# Designing a nanobody against an InsJ-like helix-turn-helix protein

The target is the insertion element IS150 protein InsJ-like helix-turn-helix domain-containing protein, or possibly one domain of it.

Target sequence: MPQARLPFFPEEIELINTYIGVQKKNGIIYYFNGMMPVFQHPEEDFSSFRLFTSQLVVNGNVKQVDIVRAFDVSPVSVKRWVKKYREKGAWAFFY

Starting nanobody, numbered sequentially along the chain: QVQLQESGGGLVQPGGSLRLSCTASESILSIKNMGWYRQISGKERELVARIFSKFSIADYSDSVKGRFTITRDNTKNTVYLQMNSLKRGDTAVYYCNANATVDGEVESIWGQGTQVTVSS

Predicted starting complex, target first:
Amino acid sequence: MPQARLPFFPEEIELINTYIGVQKKNGIIYYFNGMMPVFQHPEEDFSSFRLFTSQLVVNGNVKQVDIVRAFDVSPVSVKRWVKKYREKGAWAFFY
Amino acid sequence: QVQLQESGGGLVQPGGSLRLSCTASESILSIKNMGWYRQISGKERELVARIFSKFSIADYSDSVKGRFTITRDNTKNTVYLQMNSLKRGDTAVYYCNANATVDGEVESIWGQGTQVTVSS
Repeated sequence: MPQARLPFFPEEIELINTYIGVQKKNGIIYYFNGMMPVFQHPEEDFSSFRLFTSQLVVNGNVKQVDIVRAFDVSPVSVKRWVKKYREKGAWAFFY
Repeated sequence: QVQLQESGGGLVQPGGSLRLSCTASESILSIKNMGWYRQISGKERELVARIFSKFSIADYSDSVKGRFTITRDNTKNTVYLQMNSLKRGDTAVYYCNANATVDGEVESIWGQGTQVTVSS
């Protein structure tokens, strides 16, 4: 049997990469692995945004450039967020 | 070409509040990001806060986190910096900055700066 198939995504999703997608709907940012919702946070919850996207990078699910492209944020910001996460874990963004 | 006009600086006592405004000559939705840097006398400019247009993601320096809030008003081409619980160490010239695509390249555009002085 095939080991893997290309994932299907909800309509109007923006791809972070081939496997991880994102959409904003009704003030909430939703993250998907294919059709599977894997995380969400309110749009204004920047701590959760930085935590989850840094986890995706550190865990090897996405590259920093994928975050830069998908969210149109600066490479310097992403690099700094990832560095903080590597050093302090979840505590980097909530204190 | 995008031009930026800051306002809202001034003199305030410690613990006080100010609201900075920065108005762009173009729609801020077409600009990639906008924010503020500050220059404390004798130091290099440092990031204070920035808002990225696509998902309205905000980034704050650690020194202002929890005290300052960046927001935007799409109807007025304006971003705001609400500065609460001001400390003497917040005294600086605050510069609005925007990064916009001009002729296929990203350009960094700066305002003239506005003085914020926190003193008793």

All structures and outcomes here are computed, and none has been confirmed by experiment.

## CDR1 and the target's D72

What does the replacement K32N do in the binder's CDR1? The candidate is predicted to bind far more weakly than the starting design, which remains the reference, meaning the best design so far. The binder's K32 forms a salt bridge with the target's D72. Asparagine is shorter and neutral, and no reliable binding pose emerges with it, suggesting that the charge pair helps locate the binder.

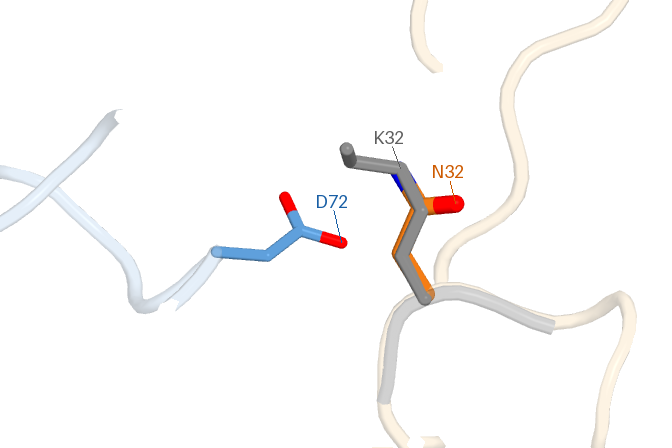
K32N is overlaid on the reference pose near the target's D72, with the old side chain gray, the new one orange and target residues blue. Throughout, dashed lines are the polar contacts of just the one model drawn; only those that persist from model to model count as bonds in the text.

## CDR2 and the target's hydrophobic residues

How does F52L fare in CDR2? It underperforms in silico by a wide margin. The binder's F52 rests against the target's V73 and S74, whereas the leucine candidate finds no dependable placement. Leucine is still hydrophobic, so the size or flat face of the ring probably matters.

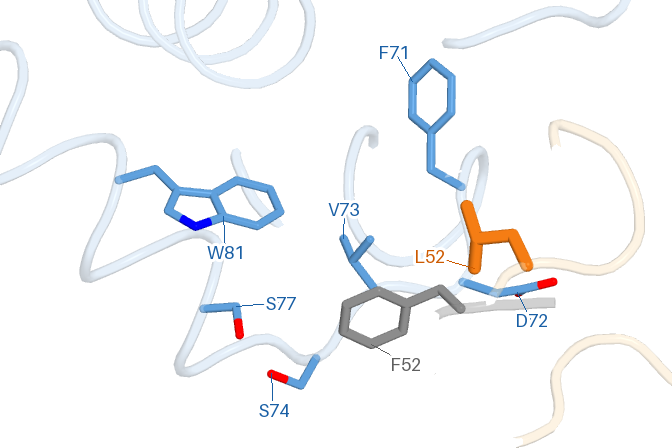
F52L is shown with the target's F71, D72, V73 and S74.

What about I57T, further along the loop? Predicted affinity is much lower. The binder's I57 touches the target's F49 and V73, both nonpolar. Threonine keeps the branching but is smaller and carries a hydroxyl, a likely mismatch for these neighbors, and the modelled complex becomes uncertain.

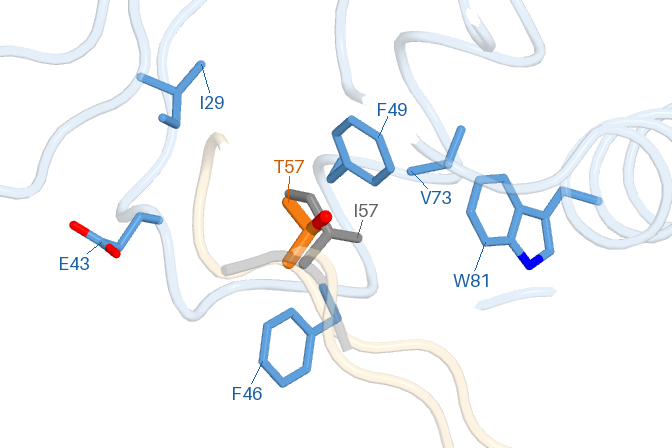
I57T is shown with the target's F46, F49 and V73.

How does the calculation treat F55E? It strongly disfavors the candidate and cannot place it with confidence. The binder's F55 lies against the target's K24, I29 and F71. Glutamate could in principle pair with that lysine, but it also brings a charge to two hydrophobic side chains, and losing the ring's contacts probably outweighs any attraction.

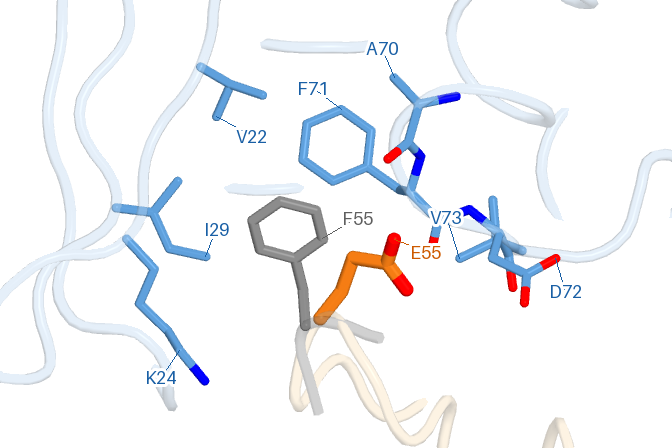
F55E is overlaid on the reference pose near the target's K24, I29 and F71.

What happens with I57R? This candidate is expected to bind much more weakly, so the starting design is still the reference. Arginine puts a long, charged side chain where isoleucine meets the target's F49 and V73, and no convincing pose results. Its charged tip would be costly to bury in such oily surroundings.

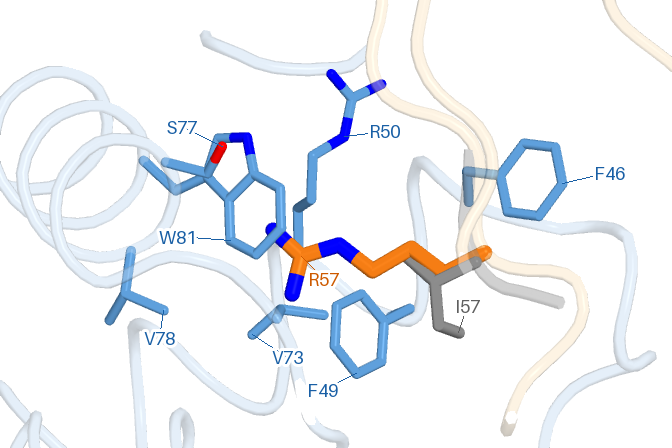
I57R is overlaid on the reference pose near the target's F49, R50 and V73.

And I57L? It outperforms the starting design in silico and becomes the reference. Where isoleucine touches the target's F49 and V73, leucine meets three of its phenylalanines: F46, F49 and F71. Leucine has the same size but branches one carbon further from the backbone, which may fit these rings better.

The whole binder also shifts. Its K32 gains close contact with the target's D72, its F52 trades the target's S74 for F46, and its F55 reaches the target's E14. Meanwhile, the binder's K54 loses a hydrogen bond to the backbone of the target's A70, and the binder's A58 leaves the target's F46. The gain may belong to this new arrangement as a whole.

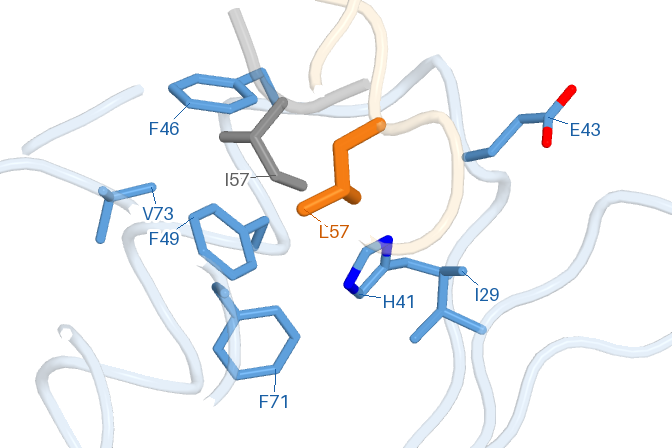
I57L is shown with the target's F46, F49, F71 and V73.

Where does F55L land against this reference? Far below it in predicted affinity. The binder's F55 now spans the target's E14, V22, I29 and F71, while its backbone hydrogen-bonds to the target's K24. Leucine probably cannot cover so broad a surface, and the candidate has no well-defined binding position.

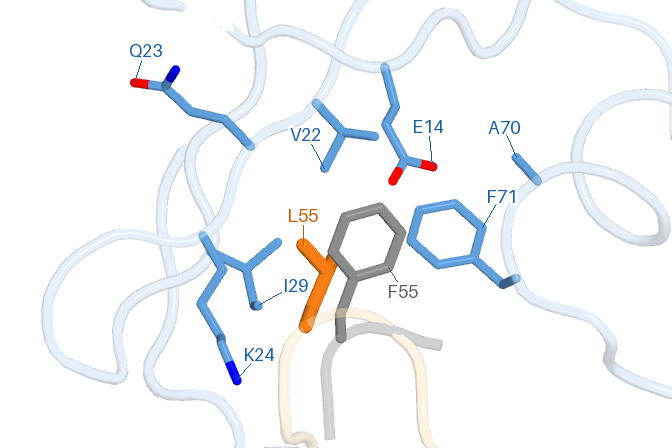
F55L is overlaid on the reference pose near the target's E14, V22, K24, I29 and F71.

What is the effect of F52S? The calculation disfavors it heavily. In the reference, the binder's F52 contacts both F46 and V73 of the target. Small, polar serine offers almost none of that hydrophobic surface, which may be why no trustworthy pose appears.

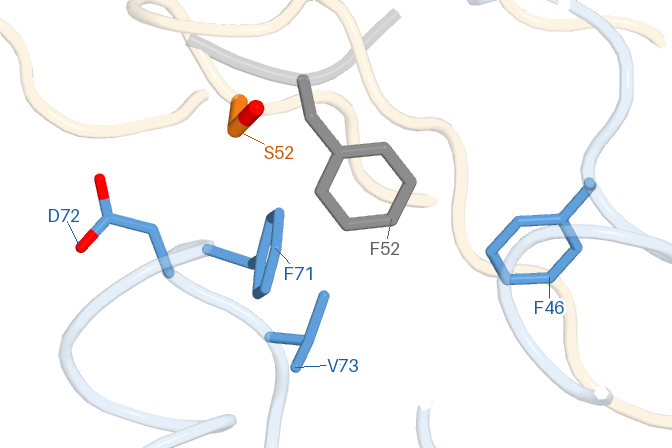
F52S is shown with the target's F46, F71, D72 and V73.

## CDR2 and the target's acidic and aromatic side chains

How does K54N compare? It is predicted to bind far more weakly. The binder's K54 makes a salt bridge with the target's E14 and lies along its F71 and D72. Lysine suits this spot because its carbon chain can rest on a ring while its tip reaches an acid. Asparagine lacks both the length and the charge, and the binder's placement becomes unreliable.

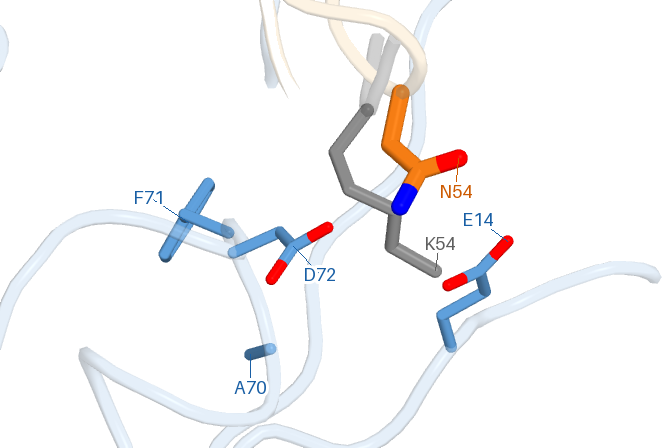
K54N is overlaid on the reference pose near the target's E14, F71 and D72.

What comes of L57F? Predicted affinity falls steeply, and the complex is no longer modelled with confidence. The binder's L57 sits among the target's F46, F49 and F71. Another ring might seem a natural partner, but phenylalanine is larger and more rigid than leucine and may crowd the site.

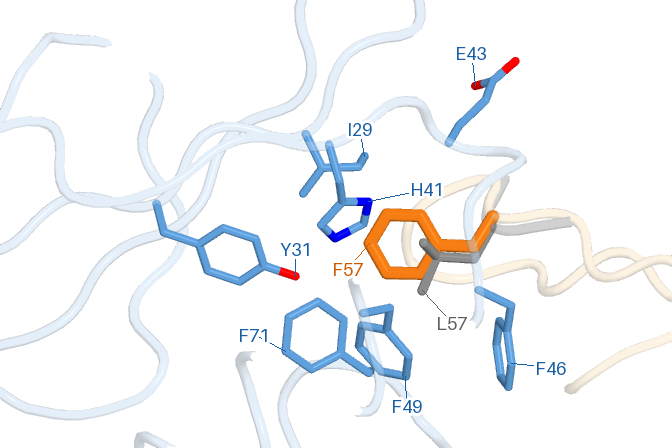
L57F is overlaid on the reference pose near the target's F46, F49 and F71.

What does the binder's R50I, also in CDR2, change? The candidate badly underperforms in silico, so I57L alone is still carried forward. The binder's R50 only grazes the target's F46, yet isoleucine here leaves no credible pose. So slight a contact does not explain the loss, though the arginine might support the binder's own loop.

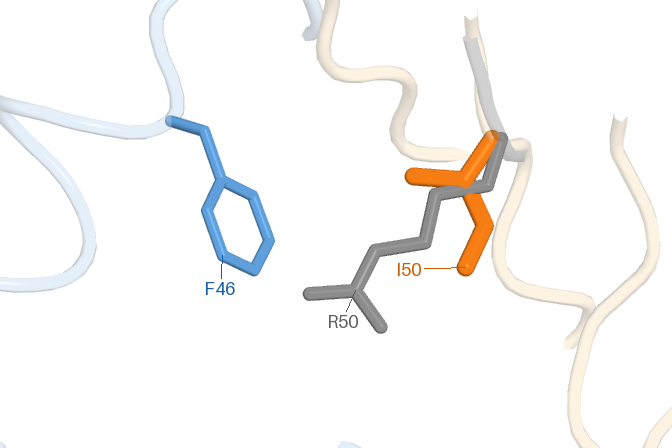
The binder's R50I is overlaid on the reference pose near the target's F46.

How is A58K, another CDR2 replacement, judged? It is predicted to bind more tightly, and the new reference carries both I57L and A58K. The binder's A58 shares a backbone-to-backbone hydrogen bond with the target's E43 and touches its E44. Lysine preserves both, rests against E43 as well and forms a salt bridge with it. A positive side chain complements this acidic target loop, which plausibly explains the gain. Next door, the binder's L57 exchanges the target's F71 for I29.

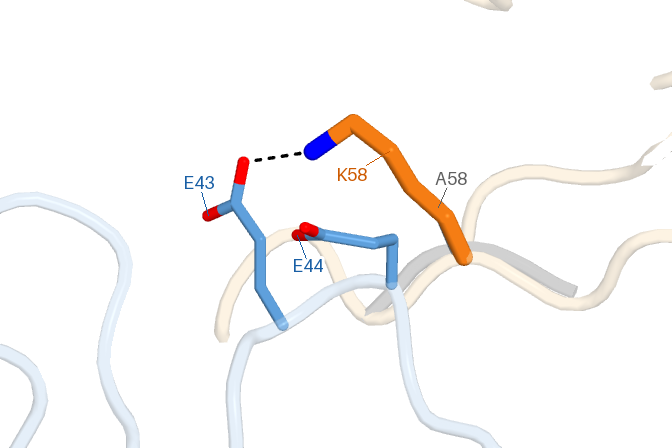
A58K is shown with the target's E43 and E44.

## Positions in CDR1 and CDR2

What does S30G do in CDR1? Predicted affinity is essentially unchanged, and the reference keeps its serine. Neither residue makes a lasting contact with the target, so removing the side chain appears to cost the interface nothing and add nothing.

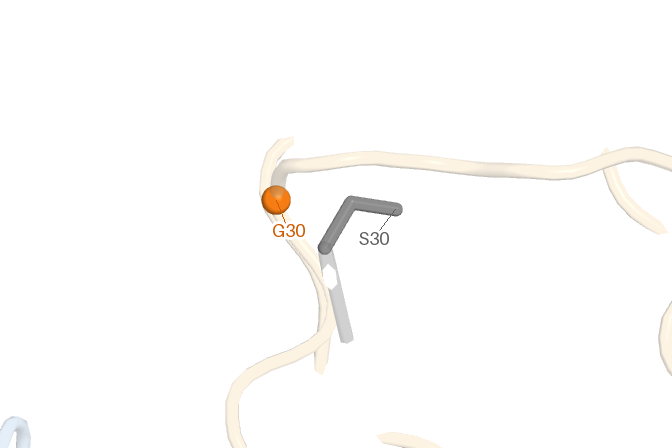
S30G is shown with no target residue close enough to be drawn.

Back in CDR2, how does F55I perform? The calculation disfavors it sharply and yields no reliable pose. Isoleucine presumably cannot match the spread of the binder's F55 across the target's E14, V22, I29 and F71. Glutamate, leucine and isoleucine all fare poorly here, pointing to a need for the broad ring.

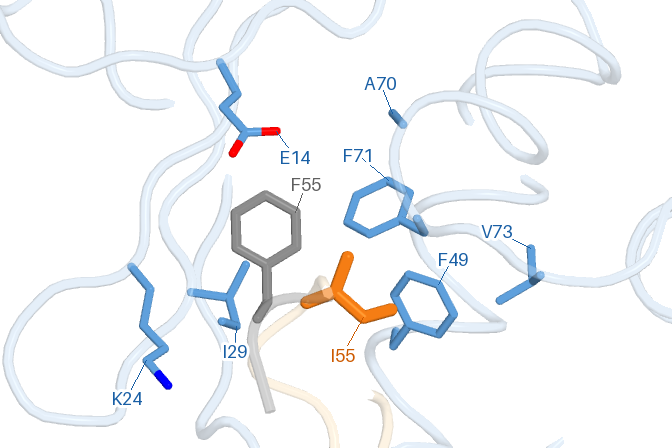
F55I is overlaid on the reference pose near the target's E14, K24, I29 and F71.

What happens with L57I, now that the binder carries K58? It is predicted to bind much more weakly. Leucine touches the target's I29, F46 and F49, while isoleucine touches F46, F49 and F71, and the pose shifts. The binder's F52 swaps the target's F46 for S74, and its F55 loses both the target's E14 and the backbone hydrogen bond to K24. The binder's K54 regains its bond to the target's A70 backbone, and its K58 meets the target's F46. This partly restores the starting arrangement, suggesting that the branching at binder position 57 steers how the whole loop sits.

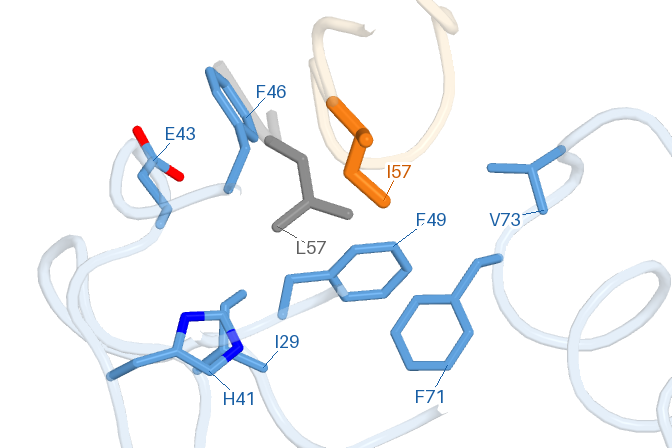
L57I is shown with the target's I29, F46, F49 and F71.

What about D59I in the same loop? Its predicted affinity is far lower, with no settled placement on the target. The binder's D59 forms salt bridges with the target's R50 and R80 in the starting design, but in the reference it simply rests against the target's F46. Isoleucine would seem well suited to that ring, so the contacts leave this result unexplained.

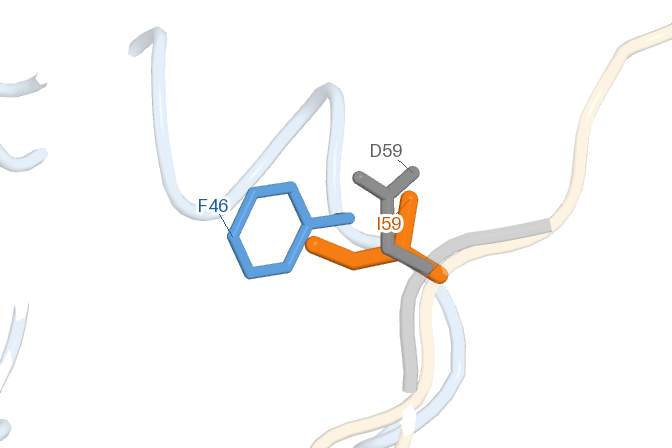
D59I is overlaid on the reference pose near the target's F46.

How does F52I turn out? It underperforms in silico, though less severely than the other replacements at this position. Isoleucine still touches the target's F46 but loses V73, and the binder's S56 loses its hydrogen bond to the target's K24. A smaller side chain apparently cannot span both hydrophobic partners. It is unclear why isoleucine holds a pose when leucine does not, and the two are tested against different references.

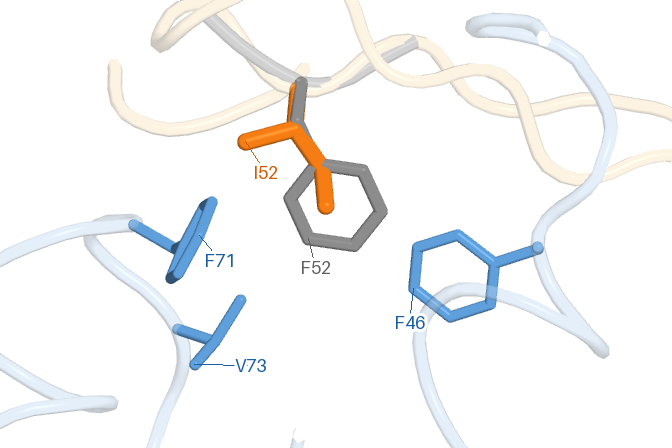
F52I is shown with the target's F46, F71 and V73.

## What this target wants from a binder

The best design overall carries I57L and A58K. It has a confidently modelled interface and is predicted to bind far more tightly than the starting design.

Final sequence: QVQLQESGGGLVQPGGSLRLSCTASESILSIKNMGWYRQISGKERELVARIFSKFSLKDYSDSVKGRFTITRDNTKNTVYLQMNSLKRGDTAVYYCNANATVDGEVESIWGQGTQVTVSS

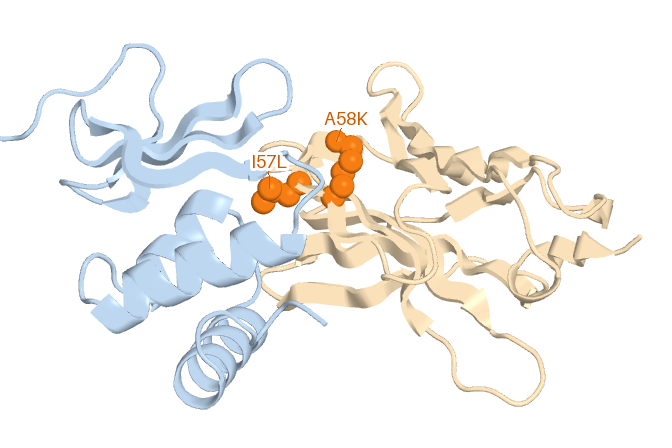
The final complex is shown with the target pale blue, the binder pale orange and the side chains changed by I57L and A58K as orange spheres.

The predictions favor an interface carried mainly by CDR2, with three hydrophobic side chains at its center. The binder's F52 spans the target's F46 and V73, its F55 covers the target's E14, V22, I29 and F71, and its L57 fits against the target's I29, F46 and F49. Shape appears to matter as much as hydrophobicity: phenylalanine is preferred at 52 and 55, and leucine at 57.

Around that center, the predictions favor lysines facing the target's acids, pairing binder K32 with target D72, binder K54 with target E14, and binder K58 with target E43. They also favor keeping the binder's R50 and D59 over isoleucine, for reasons the contacts do not reveal, while position 30 tolerates glycine.

The changes the calculation disfavors are smaller side chains at binder positions 52 and 55, asparagine in place of K32 or K54, and anything polar, bulky or branched next to the backbone at 57.